The binder covers a surface of a bacterial MarR family transcriptional regulator made up of short helices, nearby loops and part of the C-terminal helix. Exposed hydrophobic side chains sit there among charged and polar ones.

Target sequence: MPKDDDILLDLNQFFPYQLSILAQQVTEFIAKIYEKHGLTRTDWRVLAAVGFHGEISARDICKFTRLEKMPVSRAIAKLIRAGLLLQHPGSLDRRTNVLNLTSEGAKVHQHIIPLVKAQEERLLEGLSTQEREQLKALTVKLGQQLEVATK

Starting design, a 92-residue minibinder: DGYYERPARFILRQAREVLPPEEVRELRRYAYRFARKAERYFFSPGYHEQAFAHRDLIQAARRLARSPDREEATREFEEARRAFVEVMEASR

Structure prediction before any mutation:
Amino acid sequence: MPKDDDILLDLNQFFPYQLSILAQQVTEFIAKIYEKHGLTRTDWRVLAAVGFHGEISARDICKFTRLEKMPVSRAIAKLIRAGLLLQHPGSLDRRTNVLNLTSEGAKVHQHIIPLVKAQEERLLEGLSTQEREQLKALTVKLGQQLEVATK
Amino acid sequence: DGYYERPARFILRQAREVLPPEEVRELRRYAYRFARKAERYFFSPGYHEQAFAHRDLIQAARRLARSPDREEATREFEEARRAFVEVMEASR
């Protein structure tokens, strides 16, 4: 007969579950910053991707952010209506439509960046320098291991 | 194709117009190395500097392609290329 440990799982002691809950909490903690500007998580990630790349297609936004096509499409439409994004033929390939920040979009993006960086510092302030480096290293190690295993 | 493969081809097209073939071959190696590395979710130390240097190189290549002032745009492109190669060599 299997022992109780073999047939039962306590989710509160199961590392994948704990990691999932922590990721949700971290996401919500950062979201407090851009939500004050009327942006959802998807809106902000789209805006940030366009801000970083200078111009980028909707398809490549999905790849860069790892977000689904429909939520990204809705965020793009919202941001265009809000006057934060423009759509036009790309400089790298004129067959592809790309997105750029408007001047107002650039202002919003530039305003939010230092605030989300400050929120990241608040997230980590309870950890020592060594603990932060260790957490980063272990996260990268596990993530890279999983990327190899799934290929 | 990953996100950075088209930018790599674009950068190299601009590079061939202003750089010697040996420097174009060097840039090709690093541009495609970066493109492959950037397909991950999780990155080794040094990636941050490489990503920003790569972003600057794309912007310089775009300006070279569009600018009527070819001399200044060429100097900016060569500077961005050198910075990108330097950070790619400094951390693998």
């Amino acid at each position: 007969m299997p022992k109780d440990d073999d047939i039962l799982l306590d989710l509160n002691q199961f590392f994948p579950y704990q990691l999932s809950i922590l990721a949700q909490q971290v996401t919500e903690f950062i979201a407090k910053i851009y939500e004050k500007h009327g942006l959802t998580r998807t809106d902000w990630r789209v805006l940030a991707a366009v801000g970083f790349h200078g111009e980028i297609s909707a398809r490549d936004i999905c790849k860069f952010t790892r977000l689904e096509k429909m939520p990204v499409s809705r965020a793009i439409a919202k941001l265009i209506r809000a006057g934060l994004l423009l759509q036009h033929p790309g400089s790298l390939d004129r067959r592809t439509n790309v997105l750029n920040l408007t001047s107002e979009g650039a202002k919003v993006h530039q305003h939010i960046i230092p605030l989300v960086k400050a929120q990241e510092e608040r997230l980590l302030e309870g950890l020592s320098t060594q603990e932060r480096e260790q957490l980063k290293a272990l996260t990268v190690k596990l993530g890279q291991q999983l990327e190899v295993a799934t290929k | 194709d990953g996100y950075y493969e088209r930018p790599a081809r674009f950068i190299l097209r601009q590079a061939r117009e202003v750089l010697p073939p040996e420097e174009v071959r060097e840039l090709r190696r690093y541009a495609y190395r970066f493109a492959r590395k950037a397909e991950r979710y999780f990155f080794s130390p040094g990636y941050h500097e490489q990503a920003f240097a790569h972003r600057d190189l794309i912007q310089a290549a775009r300006r070279l392609a569009r600018s009527p002032d070819r001399e200044e745009a060429t100097r900016e492109f060569e500077e961005a290329r050198r910075a990108f190669v330097e950070v790619m060599e400094a951390s693998r």

All structures here are predicted, and each outcome is computed from the modelled interface rather than measured. Substitutions are always in the binder, and each variant is built on and compared with the working design, the best so far.

Tyr3Phe + Tyr41Gln is predicted to weaken binding. Binder Tyr3, in helix 1, hydrogen-bonds to target His53 and rests against Ile56 and Asp60, while Tyr41, in a loop, lies along target Arg66 and hydrogen-bonds to it. Both hydroxyls go, along with the ring at 41, but the variant has no reliable pose to show which matters.

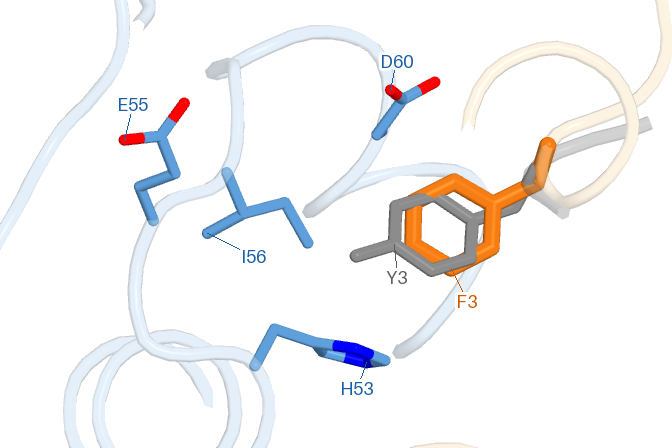
Tyr3Phe near target His53, Ile56 and Asp60, with the old side chain gray, the new one orange and target residues blue. Here and below, any dashes link polar atoms that lie close in one sampled model; the description keeps to bonds found in a majority of the models.

Phe10Gly + Ser44Glu brings a large predicted loss. Glycine removes a helix 1 ring that touches target Leu92, and glutamate replaces a loop serine hydrogen-bonded to target Gln144. The binder's placement becomes uncertain, and the two effects cannot be separated.

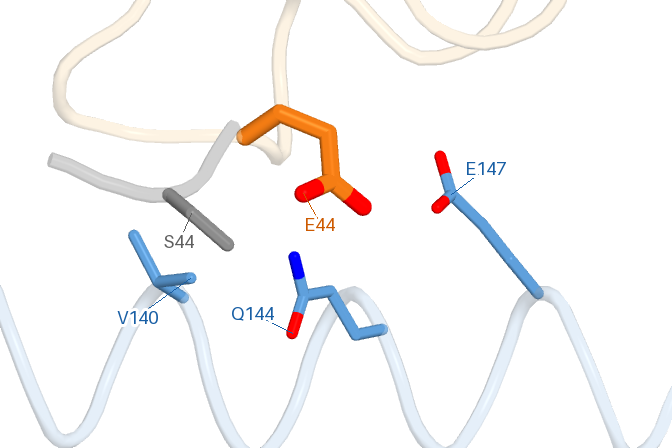
Ser44Glu near target Val140, Gln144 and Glu147, with the variant laid onto the earlier pose.

Tyr3Phe + Tyr41Gln + Ala51Met underperforms in silico. The addition to the earlier pair lengthens a helix 3 residue that only grazes target Phe52. Methionine could in principle reach that ring, but the docking remains unresolved.

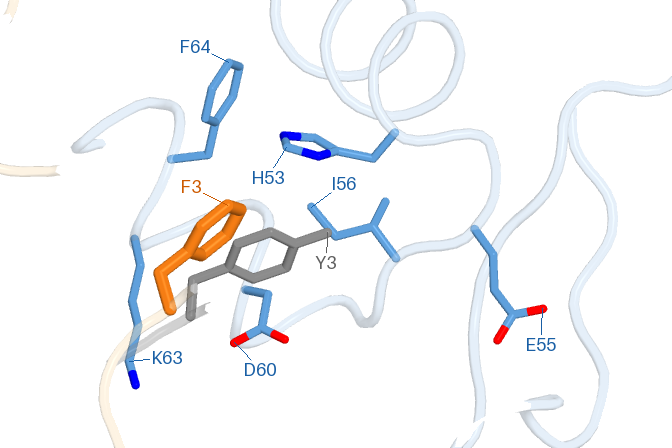
Tyr3Phe beside target His53, Asp60 and Phe64.

With Ala51Met + Ala83Arg, the modelled interaction gets much weaker. Ala83, in helix 4, has no lasting contact with the target, and no dependable pose emerges. Crowding near target Phe52 or a disturbed binder fold is possible, but the contacts do not explain the result.

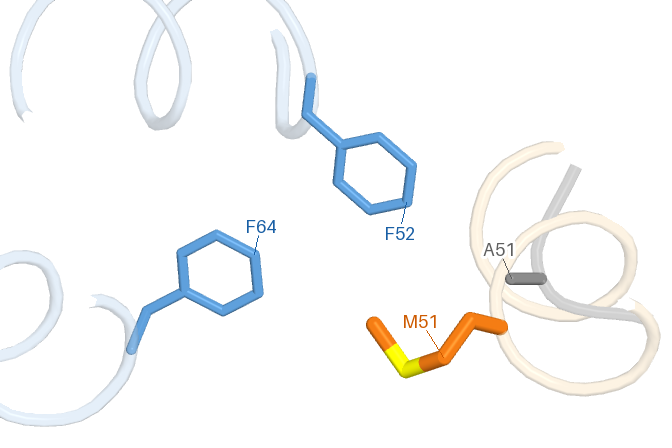
Ala51Met near target Phe52 and Phe64.

Tyr41Gln + Phe42Asp ranks far lower. Binder Phe42 lies on the target's C-terminal helix, across Thr139, Val140, Gly143 and Glu147. Aspartate would trade that nonpolar cover for a negative charge beside a glutamate, a plausible reason the complex no longer settles, although Tyr41 is lost too.

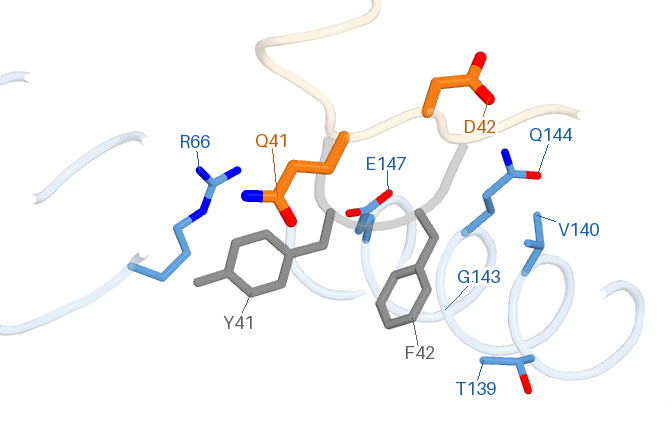
Phe42Asp and Tyr41Gln near target Arg66, Gly143 and Glu147, with the variant laid onto the earlier pose.

Phe10Ile + Phe43Ile + Arg55Met is predicted to weaken binding sharply. Binder Phe10 touches target Leu92, and Phe43 brushes Val140 and Gln144. Arg55, in helix 3, leans on target Phe52 and hydrogen-bonds to its backbone. Methionine cannot donate that bond, though without a trustworthy pose this is only one candidate cause.

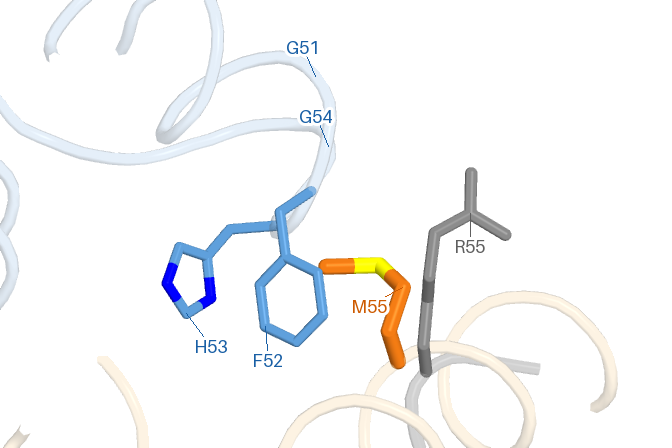
Arg55Met beside target Gly51, Phe52 and His53.

Tyr3Leu + Phe52Asp gives a predicted loss. Leucine takes away the ring and hydroxyl facing target His53, and aspartate puts a charge where binder Phe52 meets the target's own Phe52. Either loss of aromatic packing might account for the poorly defined complex.

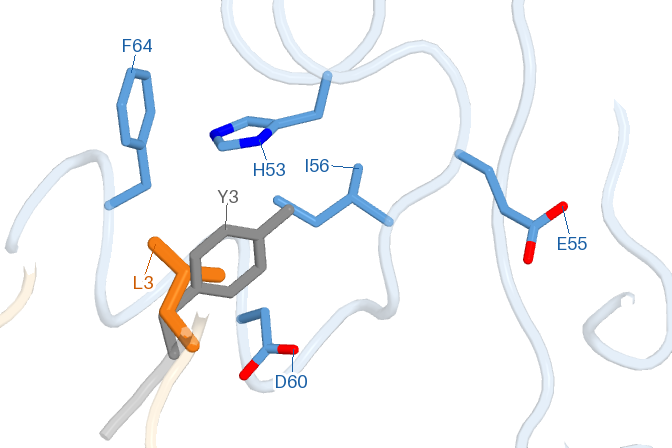
Tyr3Leu near target His53, Ile56 and Asp60.

Pro7Ser + Ser44Thr outperforms in silico and becomes the working design. Binder Pro7 grazes target Leu92, whereas serine makes no consistent contact. Thr44 gives up the hydrogen bond to target Gln144 and just reaches Val140. Other contacts also fall away, including that of binder Phe42 with Val140, so the contacts do not explain the gain. Removing a proline may let helix 1 form more regularly. In this model, binder Tyr3 rests on target His53, Asp60 and Phe64 without its former hydrogen bond.

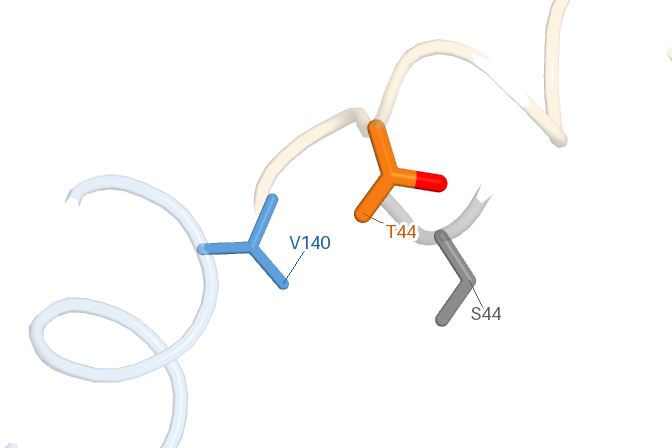
Ser44Thr beside target Val140, with the old binder laid onto the new pose.

For Tyr3Trp + Arg13Pro + Glu39Arg, the modelled interaction gets weaker. The bulkier Trp3 keeps target Asp60 and Phe64 but exchanges His53 for Ile56. Positions 13 and 39 lose their faint contacts with target Leu92 and Lys63, respectively, and proline may distort helix 1. A new salt bridge from binder Arg62 to target Glu55 does not make up the difference.

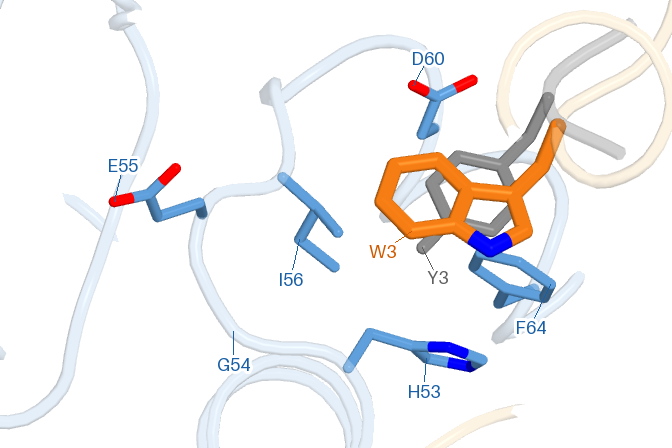
Tyr3Trp among target His53, Ile56, Asp60 and Phe64.

Phe43Leu + Arg55Met ranks much lower and leaves the binder without a clear placement. Binder Phe43 only skims target Val140, while Arg55 still holds the backbone of target Phe52. This points toward the arginine, but both Arg55Met variants also replace Phe43, which may support its own loop.

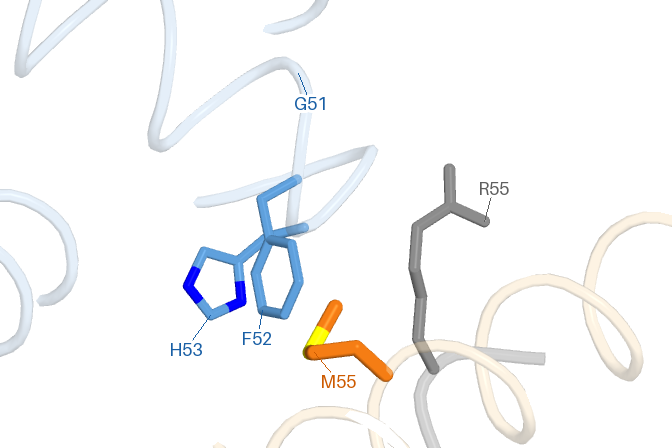
Arg55Met near target Gly51, Phe52 and His53.

A steep predicted loss follows Gly2Met + Tyr4Arg. Binder Gly2 makes no regular contact, but Tyr4 now sits against target Phe64. Arginine would replace that ring pairing with a positive charge near target Lys63, though the model is too uncertain to confirm this reading.

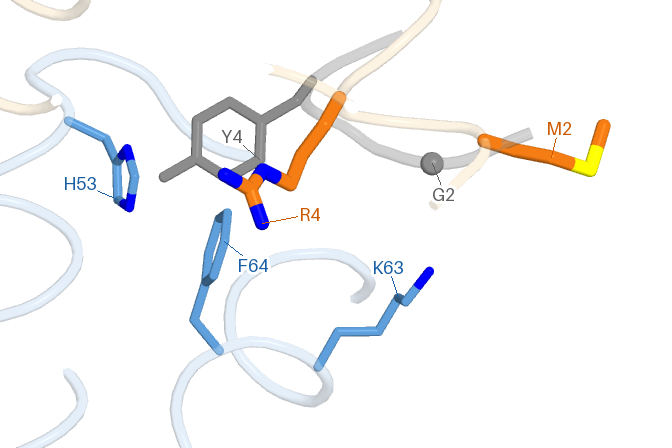
Tyr4Arg and Gly2Met near target His53, Lys63 and Phe64, with the variant laid onto the earlier pose.

Asp1Glu + Arg55Phe + Arg62Asn underperforms badly in silico, with no settled pose. Binder Asp1 bonds to target Arg59 through its backbone, which glutamate could also do. The helix 3 arginines hydrogen-bond to the target backbone, Arg55 at Phe52 and Arg62 at His53 and Glu55. Phenylalanine has no side-chain donor and asparagine is much shorter, so these are the likelier causes.

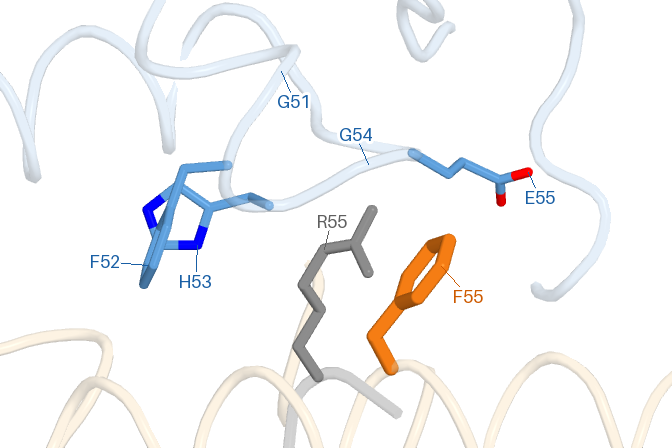
Arg55Phe beside target Phe52, His53 and Glu55.

Tyr41Gln + Arg81Tyr ranks about level, and the working design stays. Binder Tyr41 here rests only on target Glu147, which glutamine just reaches, and position 81 in helix 4 remains out of contact. The ring at 41 seems dispensable in this setting, where it is not engaging target Arg66.

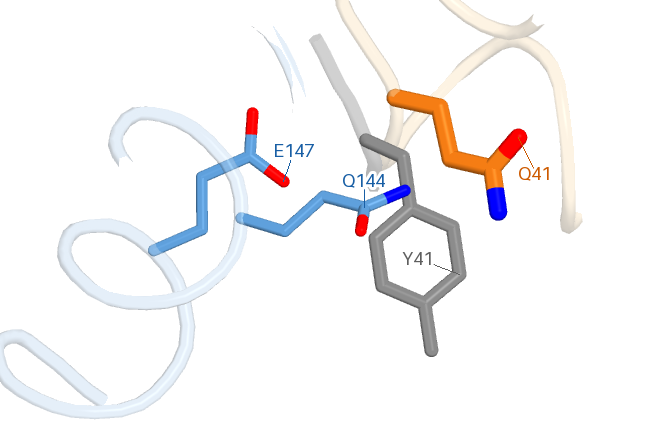
Tyr41Gln near target Gln144 and Glu147.

Tyr3Phe + Phe10Gly + Thr44Glu delivers a large predicted gain and becomes the working design. Phe3 keeps the contacts with target His53, Asp60 and Phe64, and Glu44 lightly touches Val140 and Gln144. Gly10 hardly reaches target Leu92, but binder Gln14 now packs against that leucine and Arg13 hydrogen-bonds to its backbone. Binder Arg55 also gains a bond to the backbone of target Gly51. Removing the ring at 10 may let helix 1 sit closer to Leu92. Yet Gly10 with Glu44 fares poorly in the starting design, so any benefit appears to depend on Ser7, Phe3 or both.

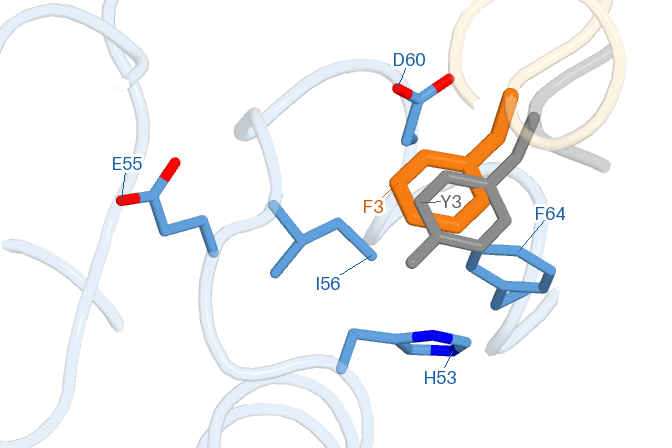
Tyr3Phe against target His53, Asp60 and Phe64.

Tyr4Gln + Arg6Tyr is predicted to weaken binding greatly. Binder Tyr4 packs against target Phe64, and Arg6 forms a salt bridge with Asp60 despite lying near the like-charged Arg59. Tyrosine would relieve that repulsion but forfeit the bridge, while glutamine removes the ring at 4. No convincing pose remains to separate these effects.

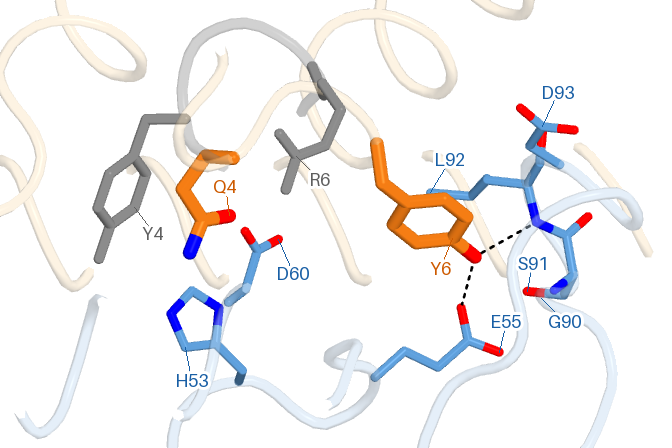
Arg6Tyr and Tyr4Gln near target His53, Asp60 and Leu92.

Arg40Asn + Ala61Phe ranks lower. Binder Arg40 lies against target Gln144 and forms a salt bridge with Glu147, whereas neutral asparagine merely touches Glu147. Phe61, in helix 3, contacts target Leu92 as alanine does, but binder Arg13 and Gln14 lose their hold there, and Phe3 leaves target His53. The larger side chain may push helix 1 aside, adding to the cost of the missing bridge.

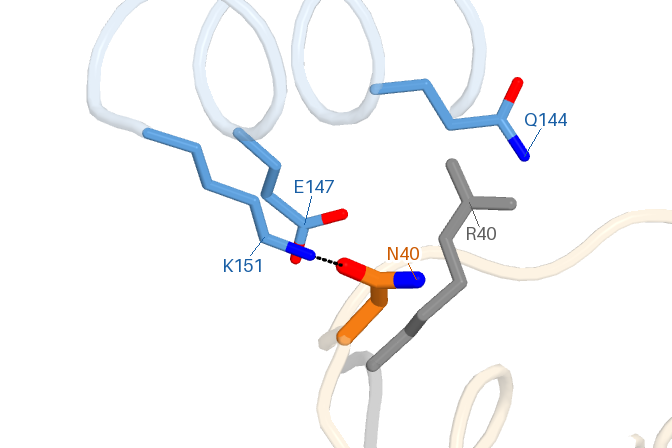
Arg40Asn near target Gln144, Glu147 and Lys151.

With Gln14Asp + Glu44Thr, the modelled interaction becomes far weaker. The shorter, charged Asp14 scarcely meets target Leu92, and binder Ile58 and Ala61 also lose contact with it. Thr44 has no stable partner, and binder Tyr41 loses its bond to the backbone of target Lys63. Threonine at 44 belongs to an earlier working design, which makes a charge beside the leucine the stronger suspect, without proving it.

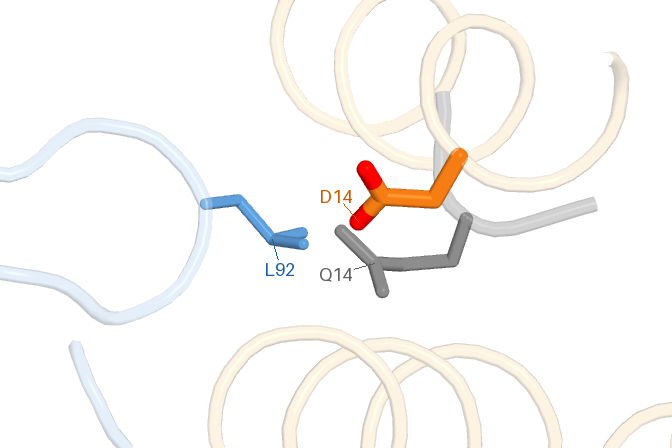
Gln14Asp beside target Leu92.

Phe3Tyr + Arg9Pro + Phe52Leu produces a large predicted loss, and the binder shifts. Tyr3 leaves target His53 and Phe64 for Glu55 and the region around Leu92, while binder Tyr4 takes over at His53. Leu52 still touches target Phe52, but binder Arg6 loses its bridge to target Asp60 and Gln14 leaves Leu92. Position 9 contacts nothing consistently, so a proline disrupting helix 1 may drive the shift, though the restored hydroxyl could contribute.

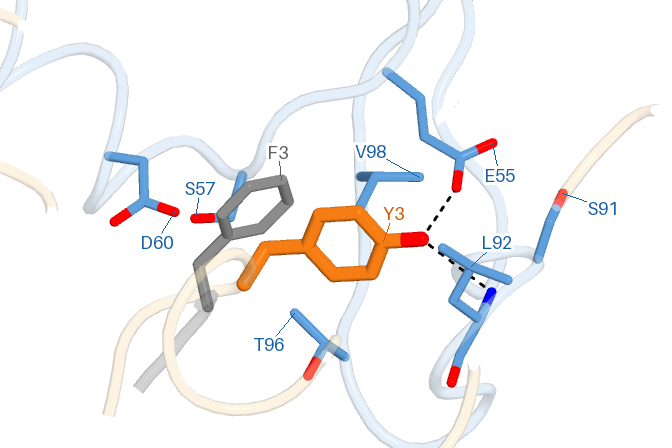
Phe3Tyr near target Glu55, Asp60 and Leu92, with the old binder laid onto the new pose.

The best design overall carries Tyr3Phe + Pro7Ser + Phe10Gly + Ser44Glu. It ranks far higher than the start, and its interface is predicted with confidence.

Final sequence: DGFYERSARGILRQAREVLPPEEVRELRRYAYRFARKAERYFFEPGYHEQAFAHRDLIQAARRLARSPDREEATREFEEARRAFVEVMEASR

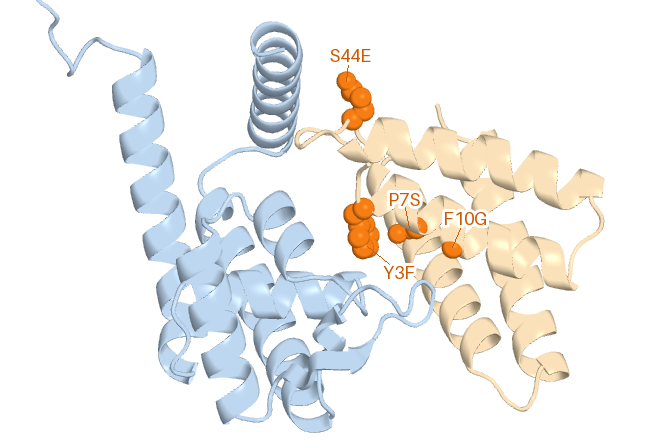
The final complex, with the target pale blue, the binder pale orange and side chains that differ from the start as orange spheres.

The predictions favor a binder that covers the target's exposed rings with aromatic side chains: Phe3 against His53 and Phe64, Tyr4 against Phe64, and binder Phe52 against its namesake. Around target Leu92 they favor a close fit, with glycine at binder position 10, a small residue at 61, neutral Gln14 and nonpolar Ile58 alongside, and Arg13 reaching the backbone. On the target's C-terminal helix, binder Phe42 lies over Thr139 and Gly143, with glutamate accepted at 44. Binder Tyr41 bonds to target Lys63 and Arg66, though its ring is replaceable in an earlier design.

Binder arginines supply much of the polar interface. Arg6 pairs with target Asp60, Arg40 with Glu147, and Arg62 and Arg66 with Glu55, while Arg55 and Arg62 bond to the target backbone between Gly51 and Glu55.

The models disfavor variants that put aspartate at binder positions 14, 42 or 52, add proline to helix 1, enlarge position 51 or 61, or replace Tyr4 or the arginines at 6, 40, 55 and 62. Every variant combines substitutions, so these preferences are inferences, and the same pair can rank very differently once its neighbors change.